The starting design is a nanobody that sits against a mostly helical face of its target, a polymerase beta nucleotidyltransferase domain-containing protein from unclassified Candidatus Dependentiae. Every structure and outcome here is computed rather than measured.

Target sequence: MHCSIKMETKMLKNIDEKTKKKIIDLISVILPEAQIYLFGSRARQDFRQSSDIDIALNTGEMIDFGIMLEIKDVLNATNIPQKIDVVDMNLISKEMRAEIEAEGILWKK

Starting design: DVQLQESGGGLVQAGGSLRLSCAASGSALFGRPGGWWRQAPGKEREFVARINRRGKRDLADSVKGRFTISIDSAENTLALQMNRLKPEDTAVYYCFAISGDAYWGQGTQVTVSS

Co-folded model of the target and the binder:
Amino acid sequence: MHCSIKMETKMLKNIDEKTKKKIIDLISVILPEAQIYLFGSRARQDFRQSSDIDIALNTGEMIDFGIMLEIKDVLNATNIPQKIDVVDMNLISKEMRAEIEAEGILWKK
Amino acid sequence: DVQLQESGGGLVQAGGSLRLSCAASGSALFGRPGGWWRQAPGKEREFVARINRRGKRDLADSVKGRFTISIDSAENTLALQMNRLKPEDTAVYYCFAISGDAYWGQGTQVTVSS
């Protein structure tokens, strides 16, 4: 396999900036206090273009289920072609949370 | 694309009331998330109120019991009724709506004098 410097730089981008901004904006207007992480294969640089976009949210406590549903609904109503998975960092296992904290990319404090 | 225009801001004495309106064009507000944020000079933009696609309302603690949010489907407007206004409510108020993307108005100034 051969890659130019430009292609390697482009292959290391986990998501385009317009999509990232849209996801951050939509989550932030619904849940302004949430920290937002990208995690999963895109954060690990182990992804295909069709791979899911895995998002973790942290408010320091459990997020209201209705708010989580609303966030999922608005993200699914976008023109973003990939499936977007959203999790609450305060509802996942300690192991998964530690993996997100170690490997995840912080998008919004 | 949705275009939003706020109106109803102005100068009001503490304890008074004011009603902000946000007129939408390009898409209906009913059945979509929408709400209000505000920004005082030198401060970060602060959440005020929102209404979700099912009509559930949520307000910031600092305005609960004083502010009310509503949608007028016939006029396609989002309204913020502000009662018992305080000087700390002084800010530029921005409406937002979600229709695929988030859309913002240009803002309307509310000034509360003591």

Residues are numbered sequentially along each chain, not by an antibody scheme. The binder's CDR3 covers a hydrophobic patch: Ile98 lies against target Leu26, Val29, Ile30 and Val74, and Phe96 against Val29. From the framework, Trp104 also meets target Val29, while Trp37 and Phe47 rest on target Pro32.

CDR2 supplies most of the polar contacts. Its Arg50 hydrogen-bonds to the backbone of target Ile30, Asn52 leans on target Glu70, Arg53 forms salt bridges with target Glu70 and Asp73, and Arg54 also pairs with Asp73. In CDR3, Asp101 forms a salt bridge with target Lys22. Each design below is made from, and compared with, the best so far, called the parent.

## Design 1: Ala102Gly

With Ala102Gly, the binder is predicted to underperform the parent. Ala102 in CDR3 only grazes target Leu26 and Val29, and the glycine variant has no reliable pose. Losing the methyl group may remove a little hydrophobic contact or loosen the loop. Alanine stays.

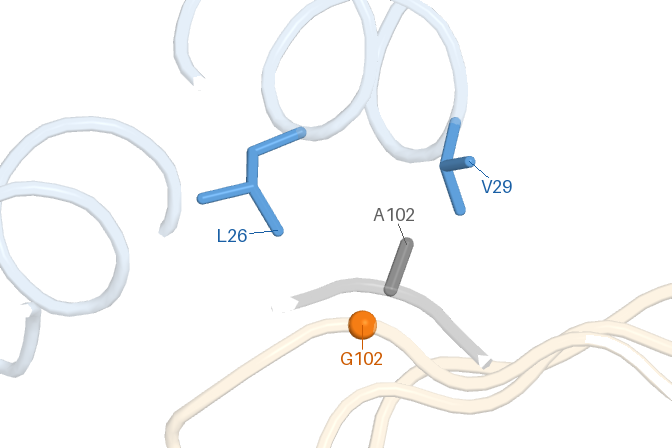
Ala102Gly beside target Leu26 and Val29, with the old residue in gray, the new in orange and the target's in blue. Dashes in these pictures mark polar contacts in a single prediction; the discussion ignores those that don't recur across predictions.

## Design 2: Gly100Lys

Predicted binding after Gly100Lys is reduced. Gly100 in CDR3 lightly touches target Lys22, Leu26, Ala77 and Thr78. The lysine variant cannot be placed with confidence, but a long side chain may be hard to fit where there was none. The edit is dropped.

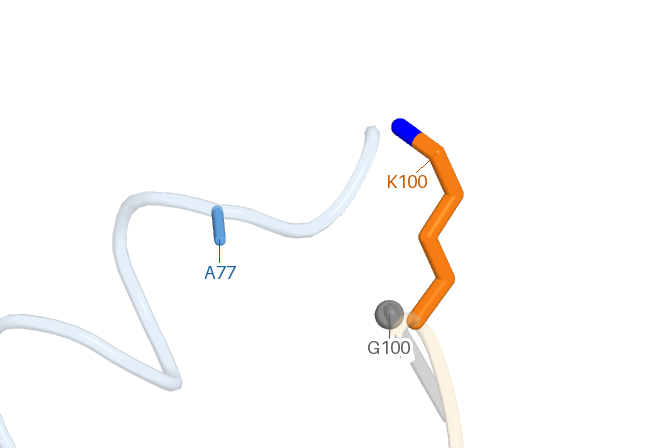
Gly100Lys beside target Ala77.

## Design 3: Gly100Tyr

The Gly100Tyr variant has lower predicted affinity than the parent. Glycine's light contacts again give way to an uncertain pose. Since a neutral ring and a charged chain both lose, the likely issue is limited room or a backbone shape that favors glycine, which is kept.

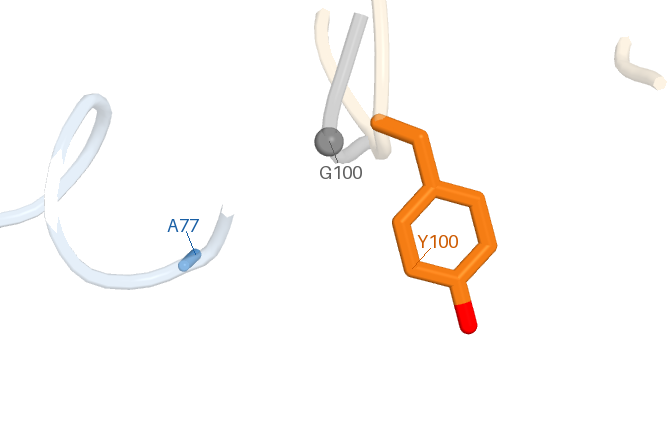
Gly100Tyr beside target Ala77.

## Design 4: Asp101Leu

Computed affinity following Asp101Leu turns out lower. Binder Asp101 pairs with the positive charge of target Lys22, and leucine, though similar in size, cannot form that salt bridge. This is a plausible cause, with no dependable pose to confirm it. Aspartate stays.

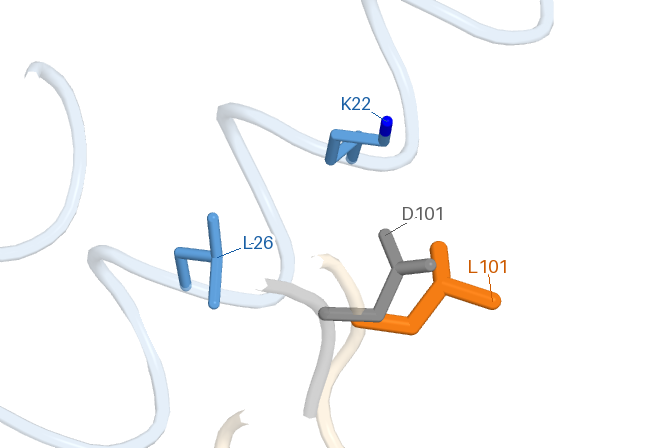
Asp101Leu near target Lys22 and Leu26.

## Design 5: Pro33Thr

With Pro33Thr, the binder is predicted to outperform the parent. Pro33 in CDR1 only brushes target Glu70 and Val74, whereas threonine hydrogen-bonds to Glu70. Proline has no donor to offer a carboxylate, so the new bond may explain the gain, even though binder Arg53 loses its backbone hydrogen bond to the same glutamate. This design becomes the parent.

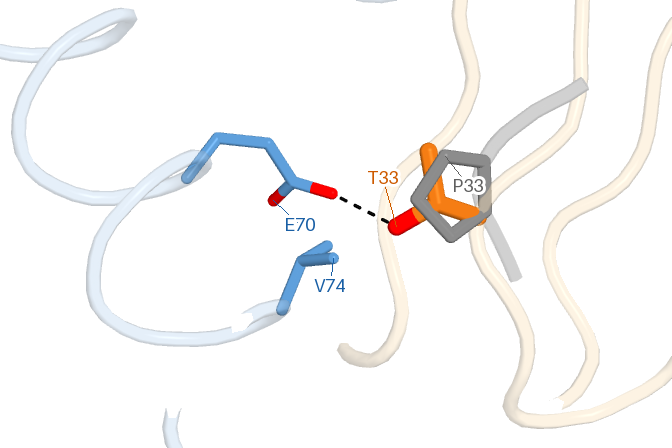
Pro33Thr near target Glu70 and Val74.

## Design 6: Arg50Asn

Modelled binding after Arg50Asn is reduced. In this parent, Arg50 of CDR2 makes only faint contact with target Ile30, Ile67 and Glu70, and the variant's pose is unresolved, so the contacts explain little. A long, positive side chain may suit the surroundings of Glu70 better than a short, neutral one. Arginine is retained.

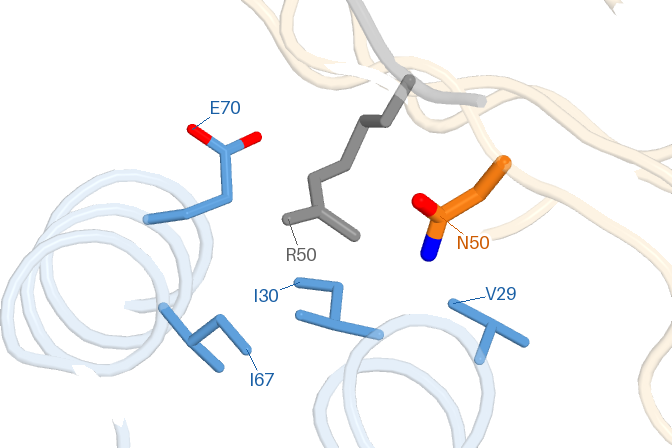
Arg50Asn among target Val29, Ile30, Ile67 and Glu70.

## Design 7: Ile98Met

The Ile98Met variant has far lower predicted affinity than the parent. Binder Ile98 nestles against target Leu26, Val29, Ile30 and Val74, while methionine yields no trustworthy pose. Both are hydrophobic, which suggests that the patch also needs isoleucine's compact, branched shape. The parent stands.

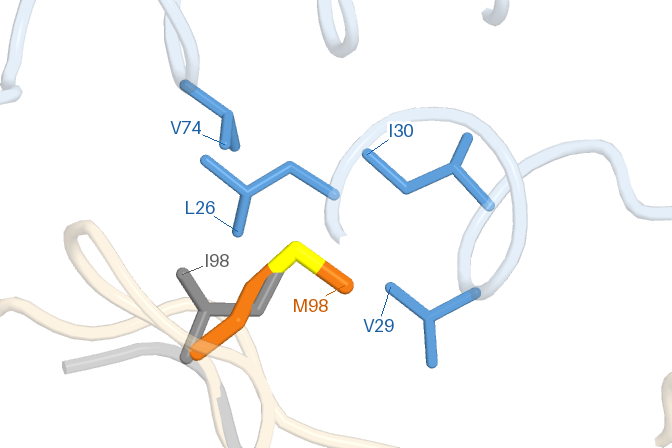
Ile98Met laid onto the parent's pose, with target Leu26, Val29, Ile30 and Val74.

## Design 8: Ile98Lys

Computed affinity following Ile98Lys turns out far lower. This variant also lacks a reliable pose. Lysine probably gives up isoleucine's fit while bringing a charge into a nonpolar patch, where shedding its surrounding water is costly. Isoleucine stays.

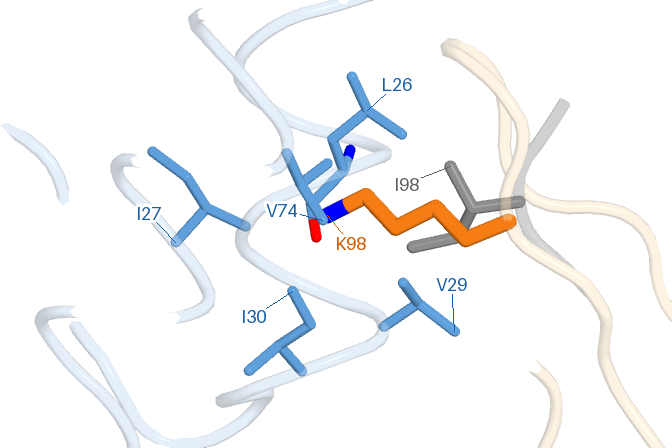
Ile98Lys laid onto the parent's pose, with target Leu26, Ile27, Val29, Ile30 and Val74.

## Design 9: Asp101Glu

With Asp101Glu, the binder is expected to underperform the parent. Here binder Asp101 lies against target Lys22, whereas glutamate only skims Lys22 and Leu26. The charge is unchanged, so the extra methylene probably positions the carboxylate less well. Together with Asp101Leu, this suggests that both length and charge matter, and aspartate is kept.

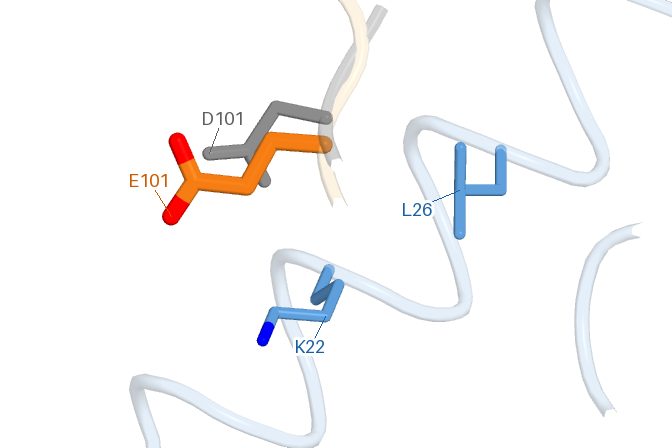
Asp101Glu near target Lys22 and Leu26.

## Design 10: Ile98Val

Predicted binding after Ile98Val is reduced. Valine keeps isoleucine's branching but is a carbon shorter, and may not span the patch formed by target Leu26, Val29, Ile30 and Val74. Its pose is too uncertain to tell. The loss is milder than with methionine or lysine, consistent with a preference for shape, but the edit is still dropped.

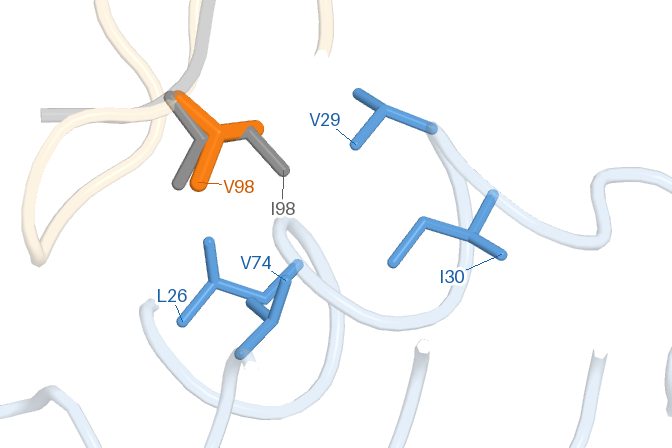
Ile98Val among target Leu26, Val29, Ile30 and Val74.

## Design 11: Asp58Tyr

The Asp58Tyr variant has far higher predicted affinity than the parent. Asp58 in CDR2 scarcely reaches target Ile67, while tyrosine packs against it. An aromatic ring can cover a hydrophobic side chain as a small carboxylate cannot, and removing a negative charge near target Asp64 and Glu70 may help too. Tyr58 joins Thr33 in the new parent.

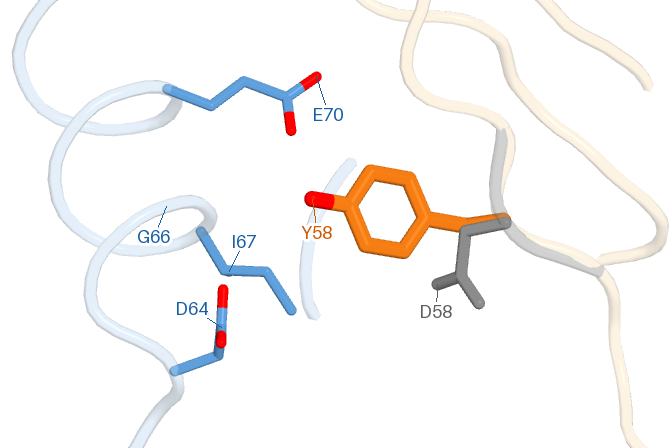
Asp58Tyr, with the old binder laid onto the new pose, near target Asp64, Gly66, Ile67 and Glu70.

## Design 12: Arg50Phe

Computed affinity following Arg50Phe turns out far lower. In the current parent, binder Arg50 hydrogen-bonds to the backbone of target Ile30, forms a salt bridge with Glu70 and lies against both. The variant has no dependable pose, but phenylalanine can make neither polar interaction. As with asparagine, what seems to be missing is arginine's combination of reach and charge. Arginine stays.

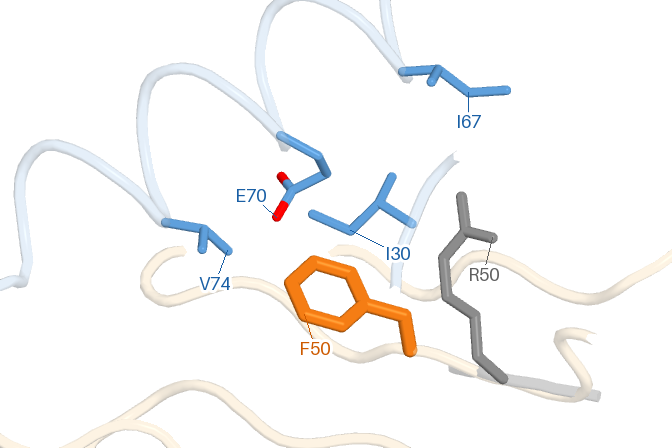
Arg50Phe among target Ile30, Ile67, Glu70 and Val74.

## Design 13: Ala102Leu

With Ala102Leu, the binder is predicted to outperform the parent. Alanine just brushes target Leu26, while leucine reaches the helix at Asp25 and Val29. Binder Trp37 also gains a hydrogen bond to the backbone of target Val29, although binder Ile98 loses its packing on that residue. Added nonpolar contact is a likely benefit, and fits the earlier loss with glycine. Leu102 is carried forward.

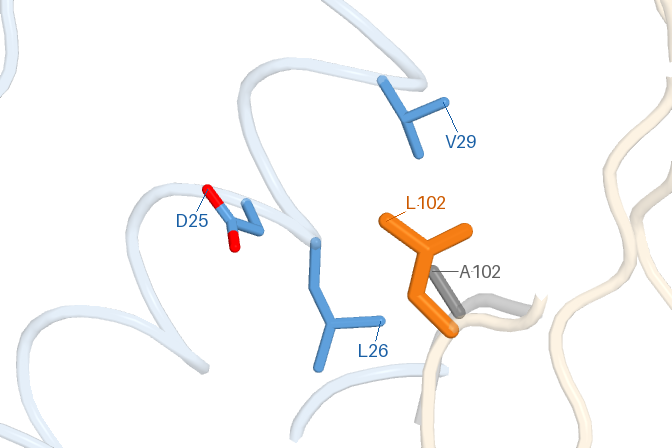
Ala102Leu beside target Asp25, Leu26 and Val29.

## Design 14: Leu102Phe

Modelled binding after Leu102Phe is sharply reduced. Leucine fits against target Asp25 and Val29, but the phenylalanine variant cannot be placed reliably. The position seems to reward size only up to a point, with a rigid ring too bulky or the wrong shape. Leucine is retained.

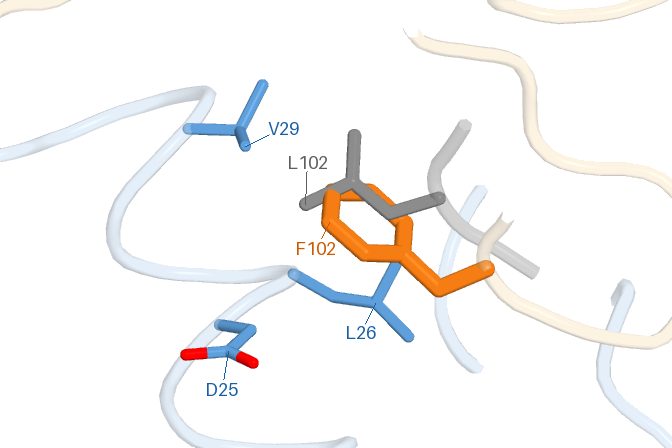
Leu102Phe beside target Asp25, Leu26 and Val29.

## Design 15: Ile98Trp

The Ile98Trp variant has far lower predicted affinity than the parent. Tryptophan keeps isoleucine's contacts with target Leu26 and Val74 but trades Ile30 for Ala77. Elsewhere, binder Trp37 loses its hydrogen bond to target Val29, and binder Asn52 no longer rests on target Glu70. The large ring appears to unsettle the interface well beyond its own site. The parent stands.

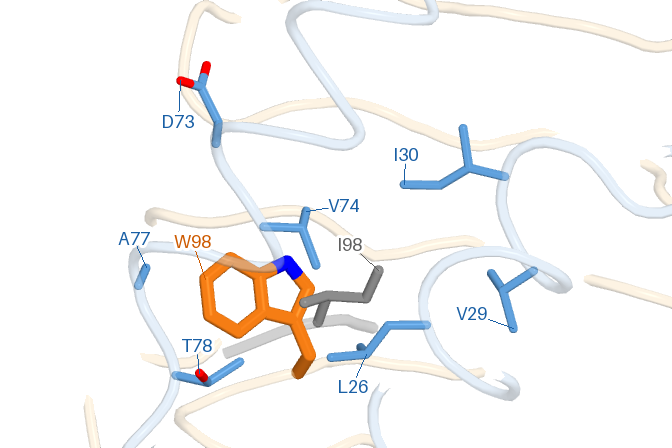
Ile98Trp among target Leu26, Val29, Ile30, Asp73, Val74, Ala77 and Thr78.

## Design 16: Gly100Trp

Computed affinity following Gly100Trp turns out lower. Glycine grazes target Leu26, Val74, Ala77 and Thr78. Tryptophan instead lies on target Asn79, and binder Ile98 loses its packing against target Ile30. A new contact at the rim apparently does not repay one lost in the core, so glycine stays.

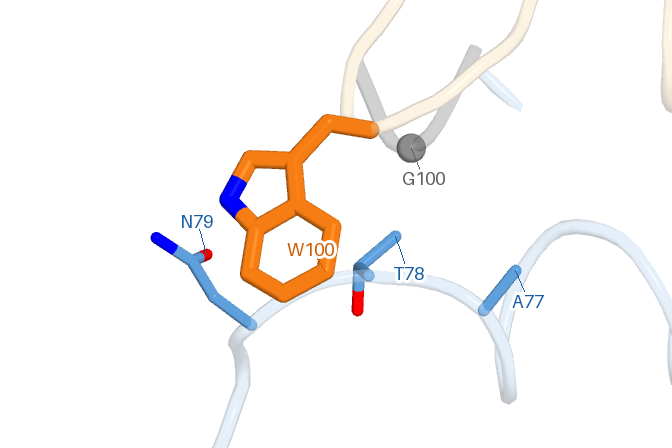
Gly100Trp near target Ala77, Thr78 and Asn79.

## What the target wants

The best design is Pro33Thr + Asp58Tyr + Ala102Leu. It is predicted to bind far better than the starting design, and its interface is modelled with confidence.

Final design: DVQLQESGGGLVQAGGSLRLSCAASGSALFGRTGGWWRQAPGKEREFVARINRRGKRYLADSVKGRFTISIDSAENTLALQMNRLKPEDTAVYYCFAISGDLYWGQGTQVTVSS

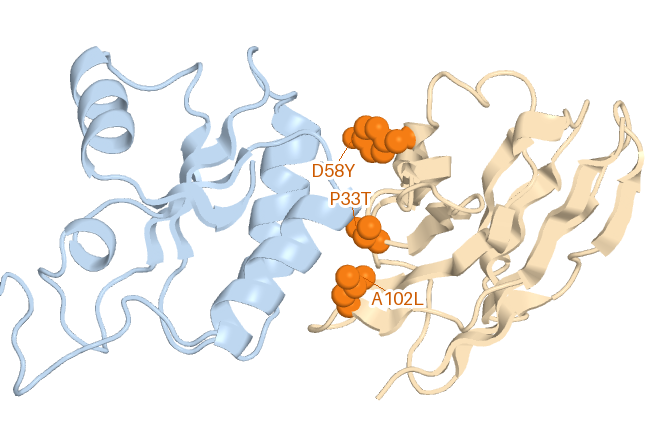
The whole final complex, with the target in pale blue, the binder in pale orange and the side chains of Pro33Thr + Asp58Tyr + Ala102Leu as orange spheres.

The predictions favor a closely fitted hydrophobic core. Binder Ile98 covers target Leu26, Ile30 and Val74, while binder Trp37, Phe96, Leu102 and Trp104 gather around target Val29. Isoleucine is preferred over every replacement tried at binder position 98, a medium aliphatic side chain suits position 102, and tyrosine at 58 extends the packing to target Ile67.

Around this core, the predictions favor matched polar partners. Target Glu70 takes a hydrogen bond from binder Thr33 and a salt bridge from binder Arg50. Target Asp73 pairs with binder Arg53 and Arg54, though no edit tests those positions, and target Lys22 is best met by the short acidic side chain of binder Asp101.

In the binder, the predictions argue against reshaping or charging position 98, putting a large side chain on Gly100, using glycine or phenylalanine at 102, giving up the arginine at 50, and lengthening or neutralizing Asp101. Added bulk is favored where it reaches nearby nonpolar surface and still lets the core sit snugly.